The target was the GDSL esterase/lipase At5g55050-like protein from rosids.

Target sequence: MSLNKILLMKLGSSAAQNHTSKSLFAFVIGSNDLFDYFGSPNLRKQNTPQQYVDLMVTTLKQQLMRLYAVGARRFFLGGVGAIGCIPVERVKNKTHGCNAEHNFWAVKYNDGLKAMLNELKSKLRGFNYSFFDTYGIMQTITQNASTYAGFNEIEAACCGFGELRAVVPCLPFVTQCSNRTDHMFWDLYHPTEATTRIVVDTLFDGPSRYCVPINVRQLVSG

Starting nanobody, numbered sequentially along the chain: QVQLQESGGGLVQPGGSLRLSCAASGFTFSKYDEYWVRQAPEKGLEWVSTIEGEDNFIYYKDSVKGRFTVSRDNAKNTLYLQMNSLKPEDAAQYYCARTDQDGGYGDYTIYRGQGTQVTVSS

The predicted pose of the binder on its target:
Amino acid sequence: MSLNKILLMKLGSSAAQNHTSKSLFAFVIGSNDLFDYFGSPNLRKQNTPQQYVDLMVTTLKQQLMRLYAVGARRFFLGGVGAIGCIPVERVKNKTHGCNAEHNFWAVKYNDGLKAMLNELKSKLRGFNYSFFDTYGIMQTITQNASTYAGFNEIEAACCGFGELRAVVPCLPFVTQCSNRTDHMFWDLYHPTEATTRIVVDTLFDGPSRYCVPINVRQLVSG
Amino acid sequence: QVQLQESGGGLVQPGGSLRLSCAASGFTFSKYDEYWVRQAPEKGLEWVSTIEGEDNFIYYKDSVKGRFTVSRDNAKNTLYLQMNSLKPEDAAQYYCARTDQDGGYGDYTIYRGQGTQVTVSS
């Protein structure tokens, strides 16, 4: 799943179905903002990590409230995954371990999102949402790779060059791993199709452990 | 428009040194990772080094590690490759490159210049 393709996804209907209250408004946002923060000395000088996370949550809250004001009622928010565990992050650690700081702030952002959504649901009549625990499902796949997902490789990318195949992106001239179906990650940033299917199936039909308070099928059916 | 122009190639004896430059324009240079890639006659492109845009990490192909040094000057929008202890196998057309991810999952566009020729006489 691309970490950068988020606010442009609007699940509008045809003109004959122009009922904003029945449309699903989906947001998968935050990974790029966190990477921008960690990679920018200016942002870090101007904000503590908590201040920046709070600004991210407040900004998204304002967008949700603007959509609500024009009739939106069904909101999906995908949380930030375990971004410290993607191949490009692991390759920067001698042990190939996850970046604990980046994961910590991903969790803090997700906690802020859940609190914000719960607040909006309590204050706004007819506000319904599904929050998907992308972080949680990524950790479940990582901790149970062979039995849960059939993966034998959860650290390295399938397509790329350099250590973990995570230094050069999947350009036309790079080689690929021999078995993409047993890899969690396709390239230095992105999951394989196999991983994406698990994530999409779970966000749509998964249990309340990952889908708070309900999954997307339940959200769009109510 | 994204533009990259390589220079500094030439003829050098084994063990010699060259410094390649790459002038960048048409984008915010400091925000992008930059790559050095090379192509020998009748061979495909080969990755040489990466320097990240926010400049904390540098990577090298194993065969050049310790001999080549990549650097960038964000104020001048210029990427450099200092090549020391050159070997005949280093002879190639050298390109600096930047990538975009666009159009979706796993798709990358590569931008590179015309290249600059490095020749190592035996």

All structures and binding outcomes described here were predicted by computation, and none was measured.

## Step 1: F57V

The substitution F57V, in CDR2, was inferior by the score to the starting nanobody, which remained the template. Phe57 had rested against target Lys92, whereas the valine variant could not be placed reliably on the target. A short, branched side chain may have been unable to cover the lysine's hydrocarbon stem as the ring had.

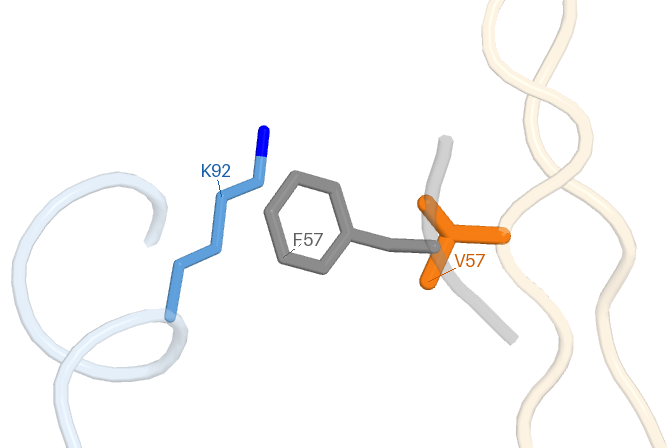
F57V is shown beside target Lys92, with the old side chain in gray, the new one in orange and the target in blue. The close-ups each come from a single predicted structure, whose polar contacts are dashed; the discussion ignores those that don't recur across predictions.

## Step 2: Y35L

In CDR1, Y35L left the score essentially unchanged and was not retained. Tyr35 had packed against target Val168 and Pro169, while leucine only grazed Val168. The fuller contact of the ring therefore seemed dispensable.

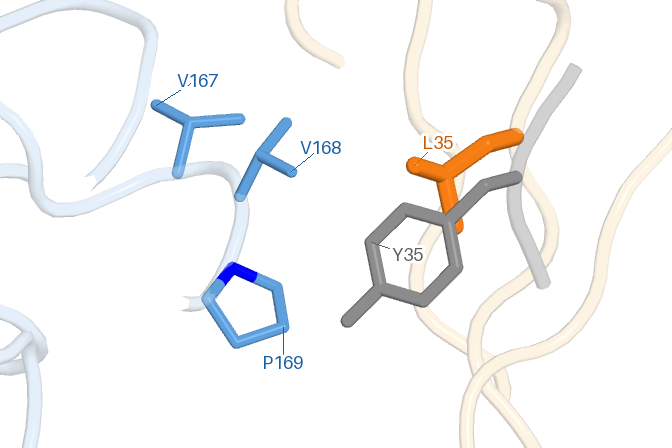
Y35L is shown with target Val167, Val168 and Pro169.

## Step 3: F57L and I58T

The neighbouring CDR2 substitutions F57L and I58T proved inferior by the score and were dropped. Phe57 had contacted target Lys92, while Ile58 had no consistent partner. The variant's placement was uncertain, and although loss of the ring was a plausible cause, an effect of threonine could not be excluded.

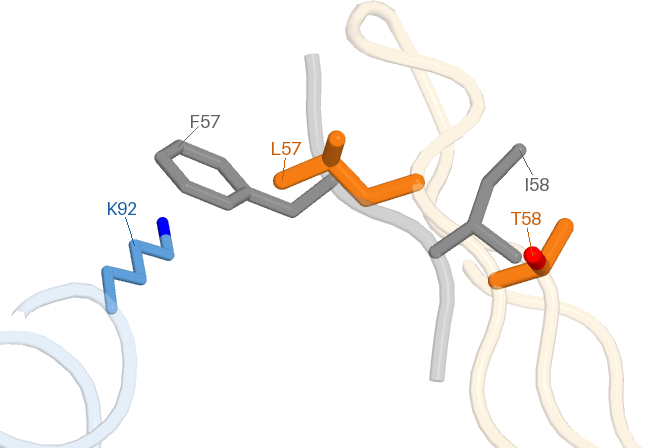
F57L and I58T are shown with target Lys92.

## Step 4: F57L and Q101D

Pairing F57L with Q101D in CDR3 also gave an inferior score, leaving the template unchanged. Gln101 had formed a hydrogen bond with target His190, which the shorter aspartate might struggle to reach. With no dependable model of the complex, and the binder's Phe57 also replaced, this remained conjecture.

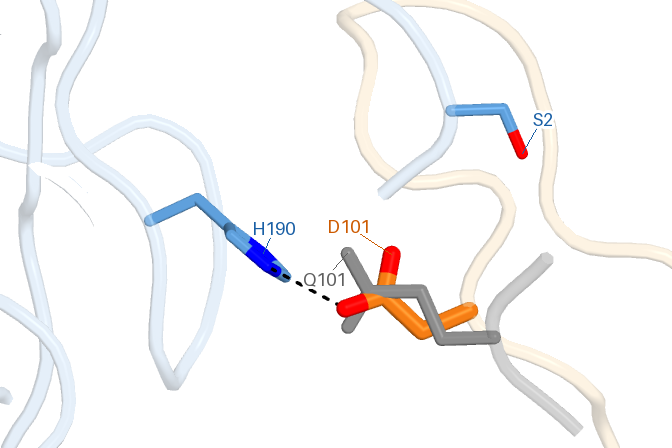
Q101D is shown with target Ser2 and His190.

## Step 5: F57L and Y105S

A variant carrying F57L and the CDR3 substitution Y105S was inferior by the score and was discarded. Tyr105 had lain against target Trp186, His190, Pro191 and Thr192, hydrogen bonding to the backbone of the last two. Serine offered far less surface and reach, but no reliable binding mode emerged, and its effect was inseparable from that of F57L.

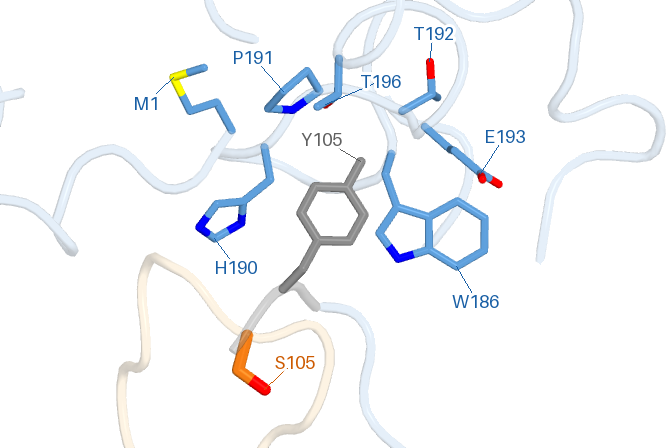
Y105S, laid onto the earlier design's pose, is shown with target residues including Trp186, His190, Pro191 and Thr192.

## Step 6: E52T and Q101E

Together, E52T in CDR2 and Q101E in CDR3 were far superior by the score, and both entered the template. Glu52 had formed a salt bridge with target Lys92, whereas Thr52 made no lasting contact. Glu101 preserved the hydrogen bond to target His190.

Elsewhere, binder Tyr59 gained packing with target Val91 and binder Thr99 with target Pro169, while the backbone of binder Gly104 bonded to His190. The binder's Tyr105 and Tyr108 lost their packing with target His190 and Leu171, respectively. A carboxylate may have been a better partner for the histidine, or the smaller threonine may have let CDR2 settle closer, but neither substitution was tested alone.

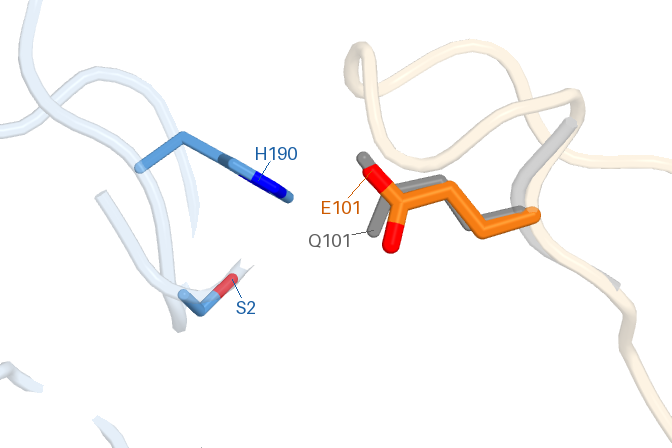
Q101E is shown with target Ser2 and His190.

## Step 7: Y59L and G104V

Against the new template, Y59L in CDR2 with G104V in CDR3 was far inferior by the score and was rejected. Tyr59 had spanned target Val91 and Val167, and the Gly104 backbone had bonded to target His190. The variant had no convincing position on the target. Leucine may have failed to bridge the two valines, or the loop may have needed glycine's conformational freedom.

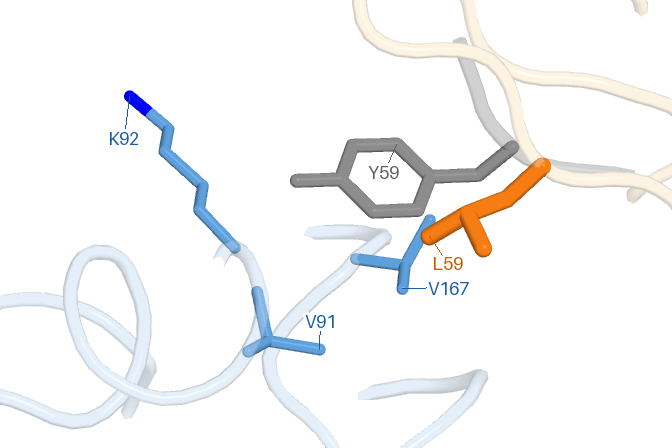
Y59L is shown with target Val91, Lys92 and Val167.

## Step 8: E54Q and G103Y

The score barely moved with E54Q in CDR2 and G103Y in CDR3, so neither was kept. Glu54 had touched target Pro41, and glutamine met target Gly39 instead. Tyr103 packed against target Asn32 in place of glycine's backbone hydrogen bond to target Lys5, and binder Gly104 lost its bond to target His190. These gains and losses may have roughly cancelled.

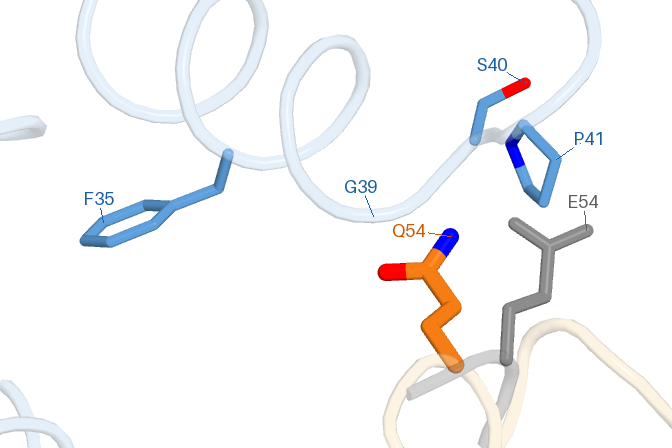
E54Q is shown with target Phe35, Gly39, Ser40 and Pro41.

## Step 9: F57L and I110T

Combining F57L with I110T in CDR3 produced a far inferior score, and the template stood. Leu57 did not hold the contact with target Lys92, and Thr110 lay against target Phe173, whereas isoleucine had met Leu171. The contacts that binder Tyr59, Thr99 and Gly104 had gained in step 6 also disappeared, suggesting a wider loosening that could not be assigned to either substitution.

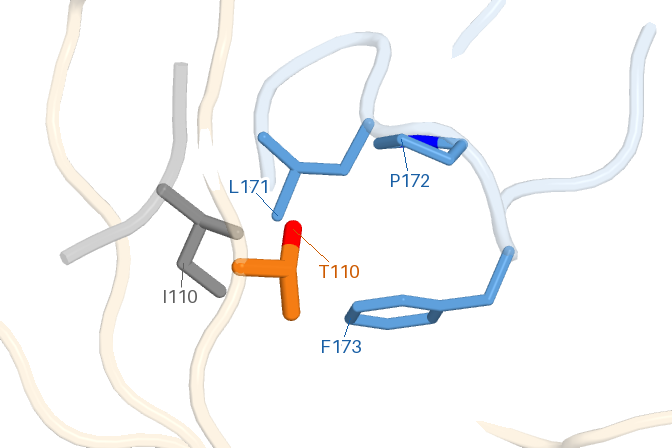
I110T is shown with target Leu171, Pro172 and Phe173.

## Step 10: G103E and Y108I

The CDR3 pair G103E and Y108I was inferior by the score and went no further. Glu103 hydrogen bonded to target Asn32, replacing the backbone bond to target Lys5. Ile108 kept the tyrosine's packing against target Pro169 and Cys170 and added Leu171, but lost the hydrogen bond to target Asp187. Binder Thr99 also parted from Pro169. The lost contacts or a less flexible loop could have been responsible.

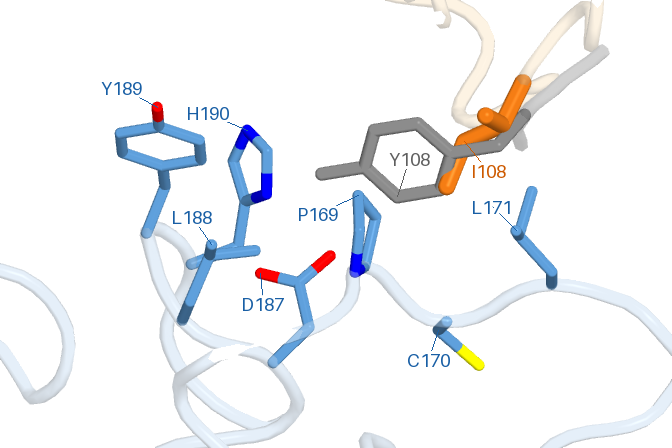
Y108I is shown with target residues including Pro169, Cys170, Leu171 and Asp187.

## Step 11: F57A

On its own, F57A was far inferior by the score and was not adopted. Alanine made no stable contact where the ring had met target Lys92. Binder Tyr59 also lost target Val91, and binder Glu101 and Gly104 lost their bonds to target His190, although binder Ile110 gained target Pro172. Such scattered changes suggested that the ring helped to position the whole nanobody.

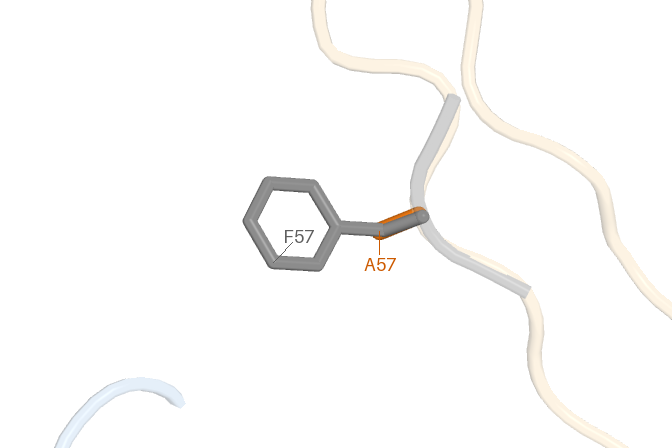
F57A is shown with the old binder laid onto the new pose, with no target residue close enough to be drawn.

## Step 12: F57Y

By the score, F57Y was about equal to the template, which kept its phenylalanine. Tyrosine packed against target Lys92 just as phenylalanine had. This supported the inference that the aromatic ring mattered, while an added hydroxyl made little difference.

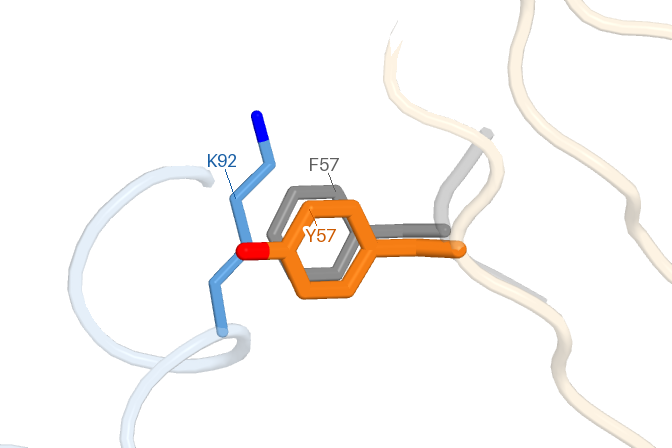
F57Y is shown with target Lys92.

## Step 13: D33W

The CDR1 substitution D33W was superior by the score and joined the template. Asp33 had made no persistent contact, whereas tryptophan packed against target Val88, Val167 and Leu188. Binder Thr50 also gained a hydrogen bond to the backbone of Val167. The large indole probably covered a hydrophobic patch for which aspartate had been too short and too polar.

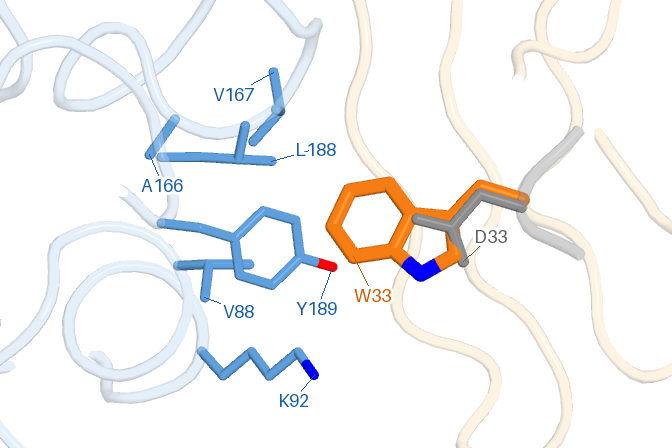
D33W is shown with target residues including Val88, Val167 and Leu188.

## Step 14: F57D

Introduced into this template, F57D gave an inferior score and was set aside. Aspartate maintained contact with target Lys92 and even added a salt bridge to it. The charge pair apparently could not replace the ring, perhaps because surface salt bridges gain little in competition with water.

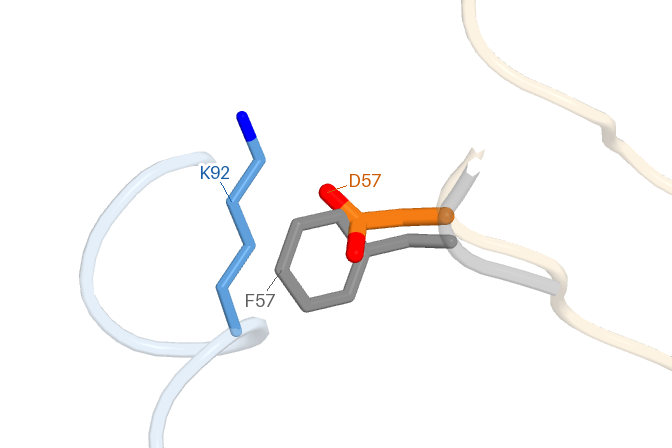
F57D is shown with target Lys92.

## Step 15: E54L and F57Q

With E54L and F57Q in CDR2, the design was again inferior by the score, and both were dropped. Glu54 and Phe57 had packed against target Pro41 and Lys92, respectively, but Leu54 merely brushed target Gly39 and Gln57 scarcely reached Lys92. The result fitted a preference for a ring at binder position 57, although E54L may have contributed.

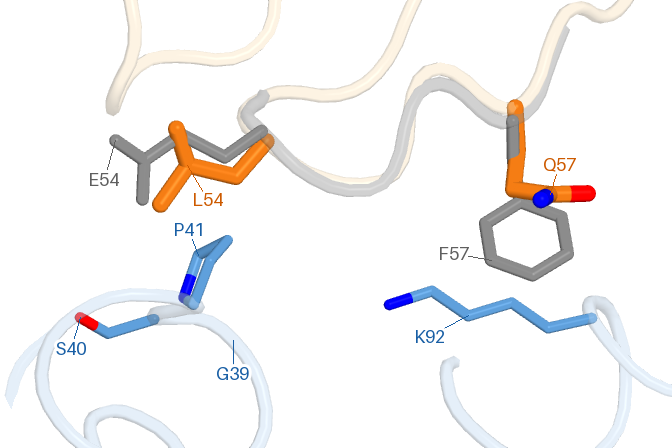
E54L and F57Q are shown with target Gly39, Ser40, Pro41 and Lys92.

## Step 16: Y35W and E101L

Y35W in CDR1 with E101L in CDR3 was far inferior by the score and was not carried forward. Trp35 retained the contact with target Pro169 but lost Val168. Leu101 packed against target Pro169 and Tyr189, giving up glutamate's hydrogen bond to target His190. Loss of that bond or the bulk of tryptophan could each have explained the decline.

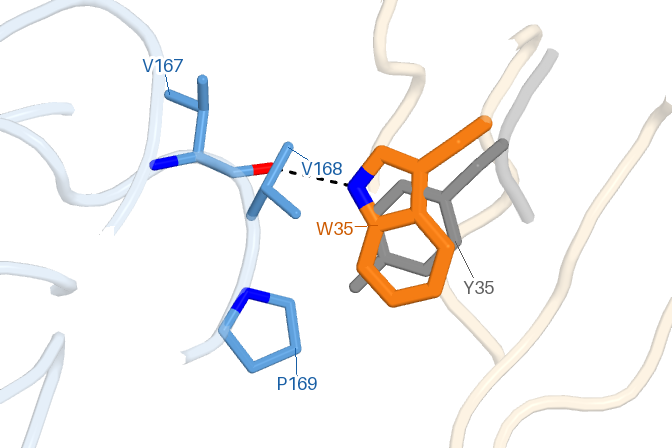
Y35W is shown with target Val167, Val168 and Pro169.

## The resulting design

The best design was the template from step 13, which carried D33W, E52T and Q101E. It was far superior to the starting nanobody by the score, and its interface was predicted with confidence.

Final sequence: QVQLQESGGGLVQPGGSLRLSCAASGFTFSKYWEYWVRQAPEKGLEWVSTITGEDNFIYYKDSVKGRFTVSRDNAKNTLYLQMNSLKPEDAAQYYCARTDEDGGYGDYTIYRGQGTQVTVSS

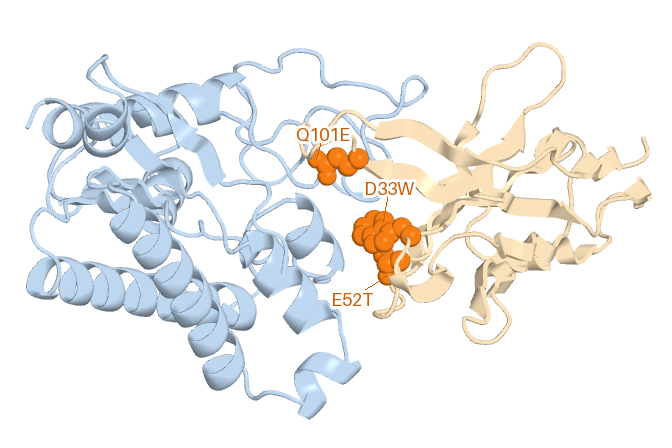
The final complex is shown with the target in pale blue, the binder in pale orange and the side chains that differ from the start as orange spheres.

The predictions favored a binder that covered the target's largely hydrophobic loop from Val167 to Phe173. Binder Trp33, Tyr35, Thr50, Tyr59, Thr99, Tyr108 and Ile110 shared this role with framework Leu45 and Trp47. The clearest preferences were for tryptophan at binder position 33 and for phenylalanine or tyrosine at position 57, against target Lys92, which also formed a salt bridge with binder Asp55. Binder Glu101, hydrogen bonded to target His190, was favored in combination with binder Thr52.

The predictions disfavored every design without an aromatic residue at position 57, even one offering a complementary charge. Leucine was tolerated at position 35. Aliphatic replacements for binder Tyr59, Glu101, Gly104 and Tyr108 appeared best avoided, although each was tested only alongside another substitution.